Interviewer: The target is a metal-binding protein from Shewanella: MDSHRVLAGNGFHTSKEGETTAQVHSLVVYKDPNCGCCGKWIDYMNNHGFDAKAHDTEQLSSLKQAKGVPANVQSCHTAISSQGFVFEGHIPATYVHQFLNDTPPGAIGLAVPAMPVGSPGMEYGDQFRPYQVLLLNKDGSRSVYGEVNSLEESVL

The starting design is a 65-residue minibinder: DERLFFEFFTFVYDVAVEGGYLSRRELQKKFDRLQKYAEYVKKSDDKDLKFSYRQAKAALEELLQ

Predicted complex (target, then binder):
Amino acid sequence: MDSHRVLAGNGFHTSKEGETTAQVHSLVVYKDPNCGCCGKWIDYMNNHGFDAKAHDTEQLSSLKQAKGVPANVQSCHTAISSQGFVFEGHIPATYVHQFLNDTPPGAIGLAVPAMPVGSPGMEYGDQFRPYQVLLLNKDGSRSVYGEVNSLEESVL
Amino acid sequence: DERLFFEFFTFVYDVAVEGGYLSRRELQKKFDRLQKYAEYVKKSDDKDLKFSYRQAKAALEELLQ
Repeated sequence: MDSHRVLAGNGFHTSKEGETTAQVHSLVVYKDPNCGCCGKWIDYMNNHGFDAKAHDTEQLSSLKQAKGVPANVQSCHTAISSQGFVFEGHIPATYVHQFLNDTPPGAIGLAVPAMPVGSPGMEYGDQFRPYQVLLLNKDGSRSVYGEVNSLEESVL
Repeated sequence: DERLFFEFFTFVYDVAVEGGYLSRRELQKKFDRLQKYAEYVKKSDDKDLKFSYRQAKAALEELLQ
């Protein structure tokens, strides 16, 4: 009987042996409907190996409180991974990849407070303010996870 | 104004990082400085600038409680 009907092009790129599909990390990015820099960060993340989707909400403060984001590290958007980790603000993709690939024990996620100029989605010419990526822990502690000291580092 | 854009967002970032270590008097000075950006923010069409101003104001008000 005919068994040769092979369908290509159903959105999966076929390869010979290594059929292991690179796992794309999914992010739901909660933001105010009027946040332009949030949209830029989402586009940036989608160009750096993520599947990031916007979710507009008027209840962003309540979400941040529920997820344990301290008031003084907050930014314009809160991304939640499929595993439930929190990524607050304009974090370089390389740090989100690093965190998801080797999650520190007791961590809830990462944060970049506010919107420092030159962070992903906050580009303004050649201007740059050095900033820190903070590790957020379940016990309420936080520490420096990484330091970003140039535009080149910022967009990795 | 390009310089004012950088100055404002740098100020907001510095407040977020340092705010937990500031005295009430120092926090009040930061709040008063933030208020001086109000006219710049009002005249701008930049929605991110307006959002950041409101968020910084709310954060300082919470710390001043």

How does it sit?

Designer: All structures and outcomes here come from computation, with no experimental measurement behind them. On the binder's first helix, Phe5, Phe6 and Phe9 gather around target Val117, while Tyr13 lies against the target's Pro113, Pro116 and Tyr131. Binder Asp14 forms a salt bridge with target Arg129. From the third helix, Asp48 hydrogen-bonds to the target backbone at Gly36 and Cys37, and Gln55 does so at Ser75.

Interviewer: Do Phe6→Ile, Lys47→Leu and Asp48→Asn together reduce the binder's affinity?

Designer: Yes, they reduce predicted affinity, so the starting design stays. Ile6 loses the target's Phe128 and Arg129. Leu47 settles against target Asn34, but Asn48 gives up the backbone hydrogen bonds. Either loss could matter.

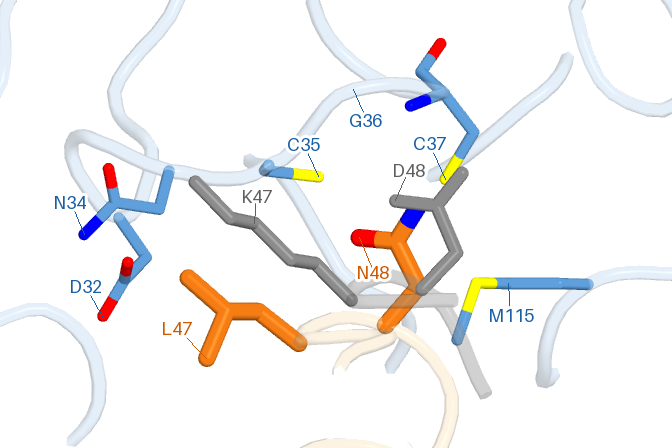
Asp48→Asn and Lys47→Leu near target Asn34, Gly36 and Cys37, with old side chains gray, new ones orange and target residues blue. These views use one predicted model apiece and draw its polar contacts as dashes; the description keeps to bonds found in a majority of the models.

Interviewer: After Val12→Ala, Ala16→Phe and Val17→Met, does binding go down?

Designer: No, predicted binding goes up, and all three substitutions carry forward. Phe16 rests on target Asn72 and Pro113, which alanine only grazes. Met17 keeps target Pro113 and extends to Gln132 and Leu134, while position 12 remains marginal. The larger side chains plausibly fill unused space, though no substitution can be credited alone.

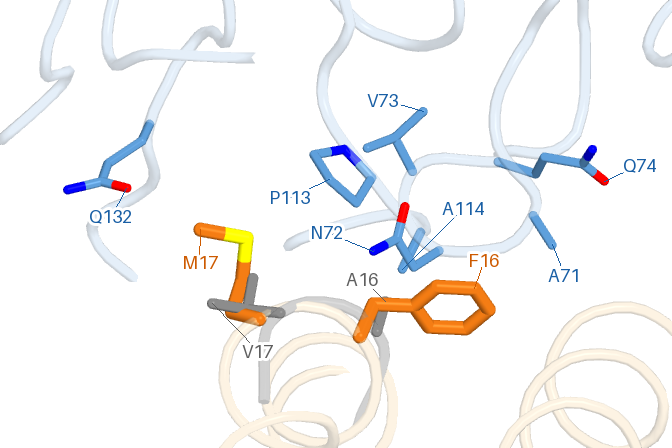
Ala16→Phe and Val17→Met near target Asn72, Pro113 and Gln132.

Interviewer: Are Thr10→Gln, Lys47→Ser and Gln55→Ser likely to make the binder stickier?

Designer: No, it is predicted to be far less sticky than the best design so far. Gln10 only brushes target Arg129, Ser47 lets go of target Asn34, and Ser55 loses the hydrogen bond to target Ser75. Serine may be too short at these sites, and new contacts elsewhere do not compensate.

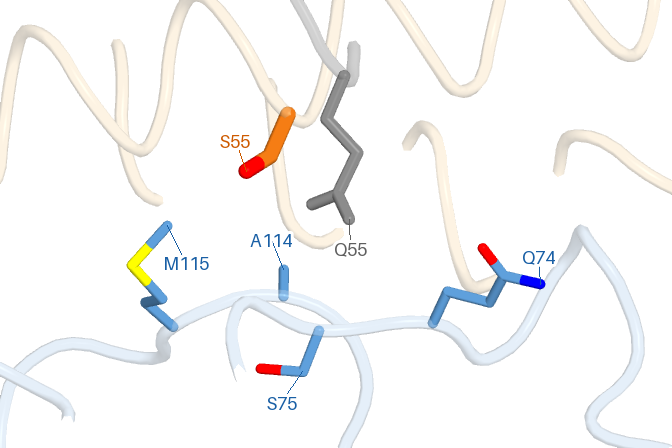
Gln55→Ser beside target Ser75 and Met115.

Interviewer: Is Asp48→Pro a neutral change for binding?

Designer: No, it is predicted to be detrimental. Proline touches the target's Cys35, Cys37 and Cys76, but its side chain cannot hydrogen-bond to the backbone at Gly36 and Cys37. Binder Gln55 also loses its hydrogen bond and Met17 some packing, suggesting that the disturbance spreads.

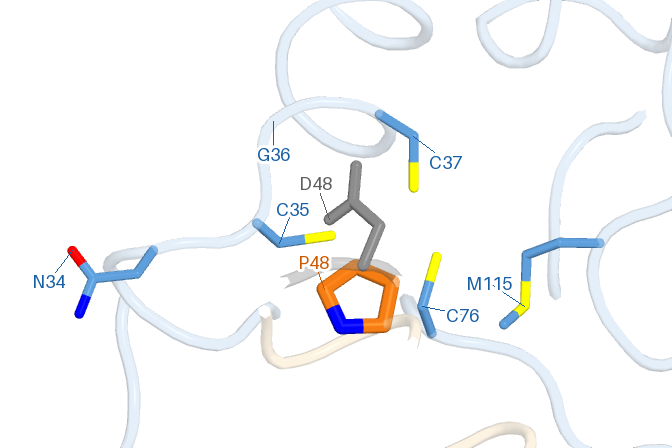
Asp48→Pro among target Cys35, Gly36, Cys37 and Cys76.

Interviewer: How does Phe51→Glu affect recognition of the target?

Designer: Predicted recognition suffers badly. The ring's contact with target Cys76 disappears, and the glutamate, though touching target Met115, lies near the negative charge of target Asp32. Repulsion and lost hydrophobic packing probably both contribute. Binder Asp48 also loses its bond to target Gly36.

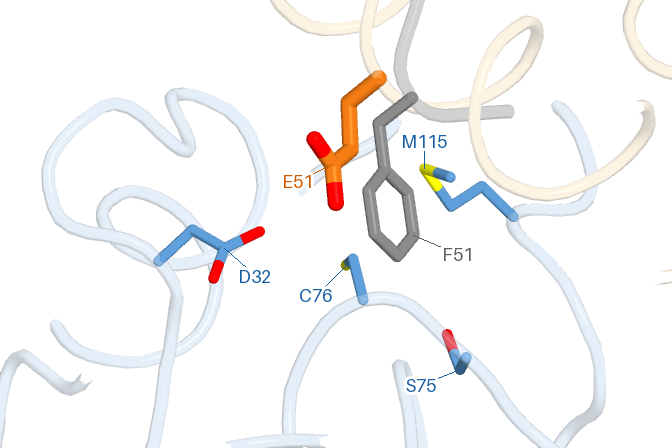
Phe51→Glu near target Asp32, Cys76 and Met115.

Interviewer: Is the mutant with Glu2→Met, Phe16→Met and Asp48→Asn an improvement on the best design so far?

Designer: No, it is a large predicted step backward. Met2 hardly reaches target Tyr124, Met16 loses target Pro113, and Asn48 again lacks the backbone hydrogen bonds. Binder Gln55 leaves target Ser75 as well. With both helices affected, the blame cannot be apportioned.

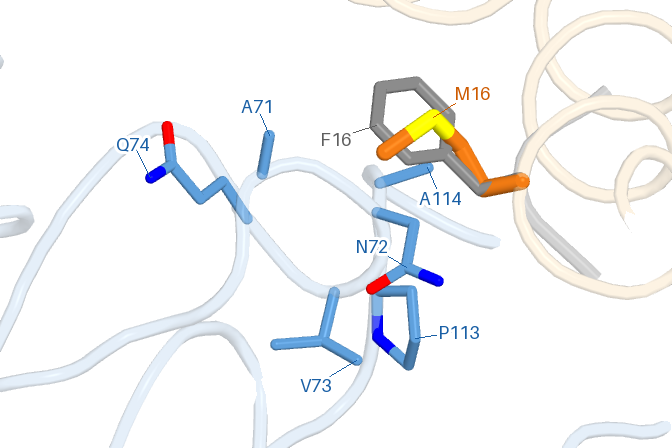
Phe16→Met beside target Asn72 and Pro113.

Interviewer: Do Phe9→Ile, Tyr13→Phe and Phe16→Tyr reduce affinity?

Designer: Yes, computed affinity falls sharply. Ile9 keeps target Met115 but loses Val117 and Met122. Lacking the hydroxyl, Phe13 loses the hydrogen bond to the backbone of target Gln132, along with packing on Pro113 and Tyr131. Tyr16 gains hydrogen bonds to the target backbone at Asn72 and Val73, but these do not rescue the combination.

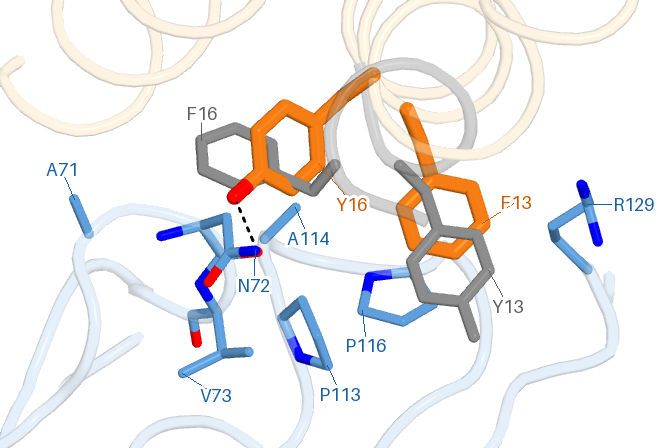
Tyr13→Phe and Phe16→Tyr near target Asn72, Val73, Pro113 and Pro116.

Interviewer: With Phe6→Leu, Ala12→Ser and Met17→Lys, does binding go down?

Designer: Yes, predicted binding goes far down. This mutant cannot be placed reliably on the target, so its contacts are unknown. It replaces Phe6 and Met17, two well-packed binder residues, which may explain the drop.

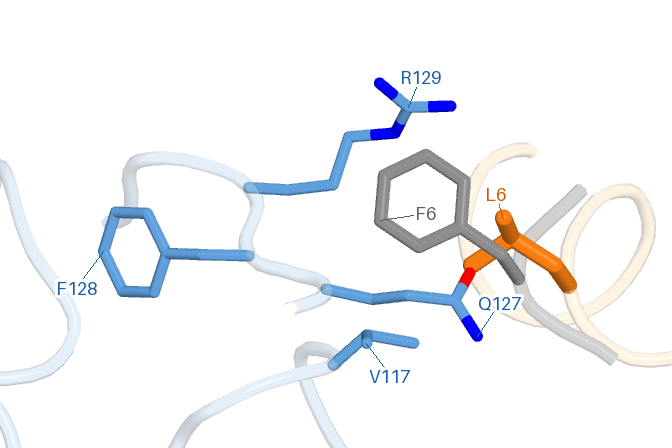
Phe6→Leu with target Val117, Gln127, Phe128 and Arg129.

Interviewer: Would Phe5→Gly, Ala12→Lys and Lys47→Gln make it stickier?

Designer: No, it is expected to be much less sticky. Again the pose is too uncertain to read. Glycine removes the ring that lies against target Val117 and Tyr124, and it tends to destabilise helices, but the other substitutions could contribute too.

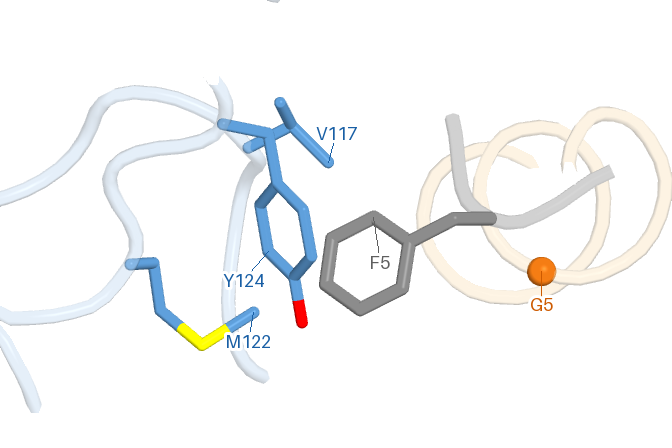
Phe5→Gly with target Val117, Met122 and Tyr124.

Interviewer: Are Glu2→Ala, Tyr13→Ile and Gln55→Arg neutral together?

Designer: No, they are predicted to be highly detrimental. No trustworthy arrangement emerges, so I can only describe what is removed: binder Tyr13 and Gln55 both hydrogen-bond to the target backbone, and Glu2 leans on target Tyr124.

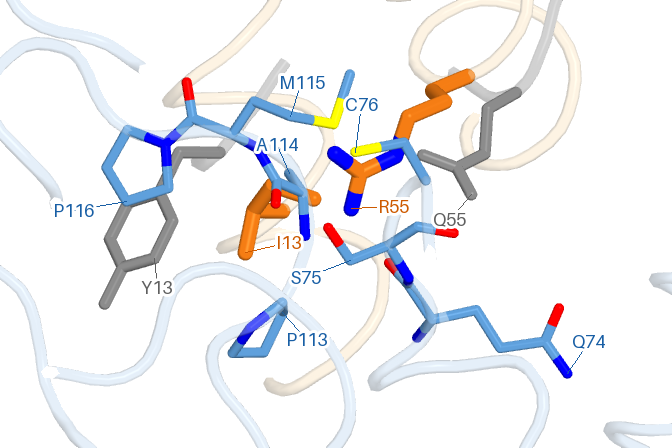
Tyr13→Ile and Gln55→Arg, overlaid on the earlier design's pose, near target Ser75, Pro113 and Pro116.

Interviewer: What does Gly20→Glu do to recognition?

Designer: Modelled recognition improves, and this becomes the best design so far. Glycine makes no consistent contact, whereas Glu20 hydrogen-bonds to target Asn72. The added polar contact is a likely reason, and glutamate's greater preference for helices may also help.

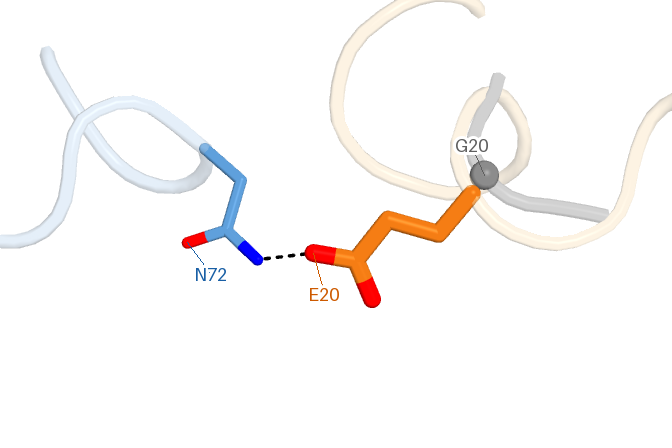
Gly20→Glu beside target Asn72.

Interviewer: Is Phe16→Leu an improvement on that design?

Designer: No, it is a predicted step backward. Leucine retains the target's Asn72, Pro113 and Ala114 but misses Val73, and binder Gln55 shifts its hydrogen bond from target Ser75 to Gln74. A broad ring seems to cover this patch better than a smaller, branched side chain.

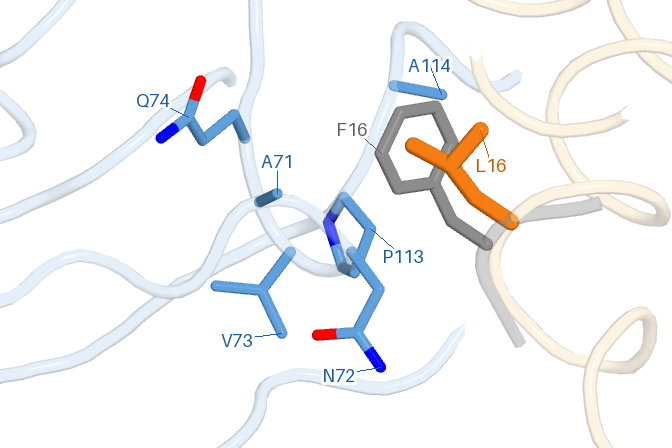
Phe16→Leu near target Asn72, Val73, Pro113 and Ala114.

Interviewer: Does Thr10→Gly reduce affinity?

Designer: Yes, it reduces predicted affinity. Threonine sits against target Arg129, which glycine scarcely reaches. Binder Phe5 and Lys47 also lose target Val117 and Asn34, respectively. The cost may combine missing packing with a more flexible helix.

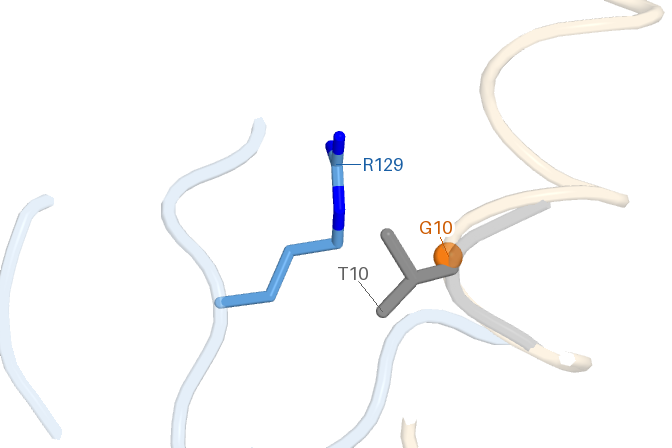
Thr10→Gly beside target Arg129.

Interviewer: After Phe6→Ile alone, does binding go down?

Designer: Yes, computed binding goes down steeply. Isoleucine keeps target Val117 and Gln127 and picks up Tyr124, but loses Phe128 and Arg129. The binder's Phe5 and Phe9 both come away from target Val117, suggesting that Phe6 helps seat the whole aromatic cluster.

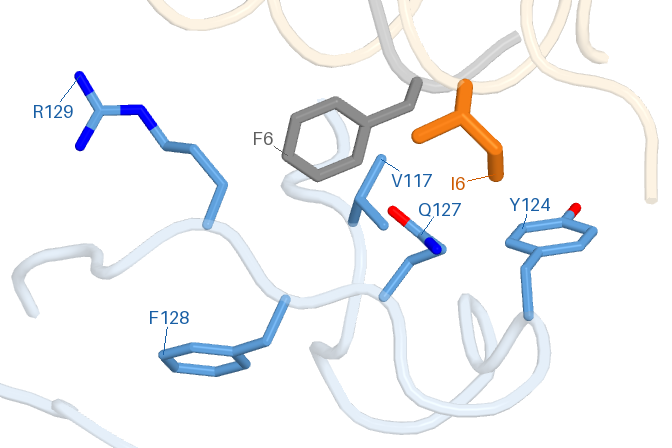
Phe6→Ile among target Val117, Tyr124, Phe128 and Arg129.

Interviewer: Is Glu2→Met by itself likely to make the binder stickier?

Designer: No, the prediction is far less sticky. Both side chains touch target Tyr124, and although binder Phe5 loses target Val117, the contacts do not readily explain so large a drop.

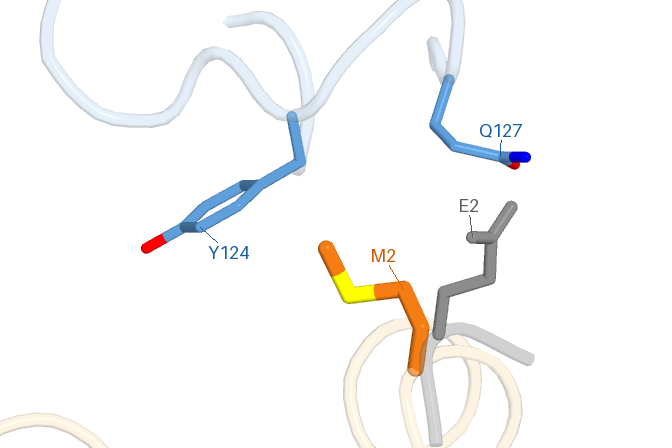
Glu2→Met near target Tyr124 and Gln127.

Interviewer: Is Ala59→Gln neutral as far as binding goes?

Designer: No, it is predicted to be beneficial, and it is kept. Alanine on the third helix has no lasting contact, and glutamine just skims target Ala71 and Asn72. A longer polar side chain may suit this edge, but such light contact leaves the gain largely unexplained.

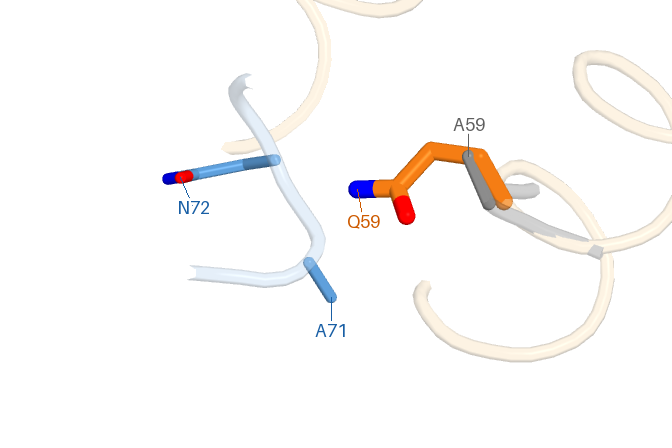
Ala59→Gln beside target Ala71 and Asn72.

Interviewer: With Glu20 and Gln59 in the binder, how does Asp48→Pro affect recognition?

Designer: Predicted recognition suffers greatly. Proline still touches target Cys37, but the hydrogen bonds to Gly36 and Cys37 vanish. Those target residues lie in a helix, and their backbone NH groups probably favor a negatively charged acceptor. That would also fit asparagine's failure to keep these bonds.

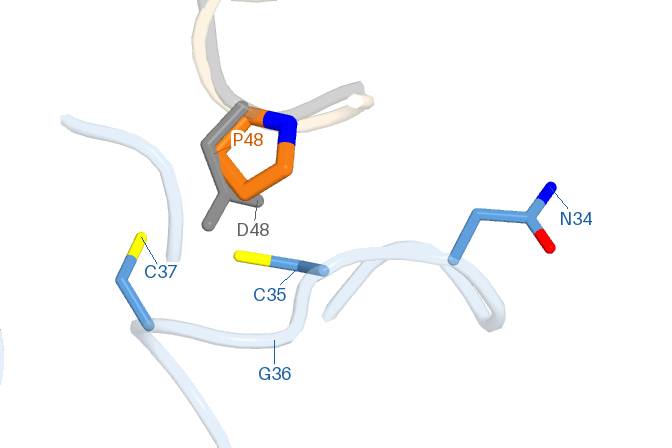
Asp48→Pro near target Asn34, Cys35, Gly36 and Cys37.

Interviewer: Which design is best overall?

Designer: The one carrying Val12→Ala, Ala16→Phe, Val17→Met, Gly20→Glu and Ala59→Gln: DERLFFEFFTFAYDVFMEGEYLSRRELQKKFDRLQKYAEYVKKSDDKDLKFSYRQAKAQLEELLQ

It is predicted to bind far better than the starting design, with a confidently modelled interface. Here binder Glu20 also forms a salt bridge with target Arg142.

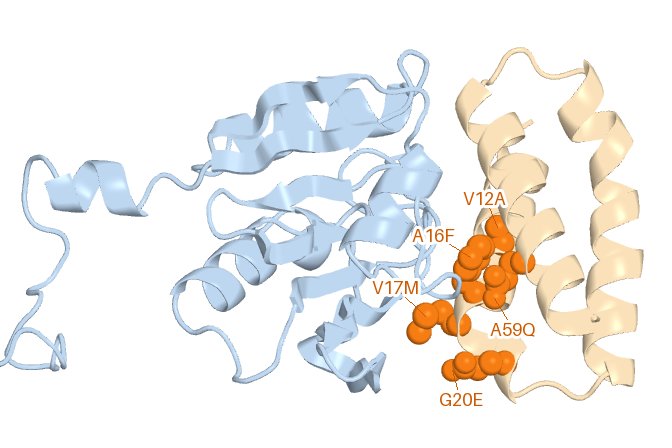
The final complex, with the target pale blue, the binder pale orange and side chains that differ from the start as orange spheres.

Interviewer: What does this target want from a binder?

Designer: The predictions favor an aromatic face on the first helix: Phe5, Phe6 and Phe9 around target Val117, and Tyr13 and Phe16 beside target Pro113. Single substitutions support the rings at 6 and 16, while the evidence for the others, and for Met17, comes from contacts and combined changes. Around that face, they favor Glu2, Thr10 against target Arg129, and Glu20 within reach of target Asn72 and Arg142. Binder Asp14 keeps its salt bridge, though its importance is untested.

On the third helix, they favor Asp48 and probably Gln55 for hydrogen bonds to the target backbone, Phe51 for hydrophobic packing, and glutamine at 59. They disfavor swapping the binder's rings at 6 or 16 for branched side chains, as well as methionine at 2, glycine at 10, proline at 48, and a negative charge at 51, close to target Asp32.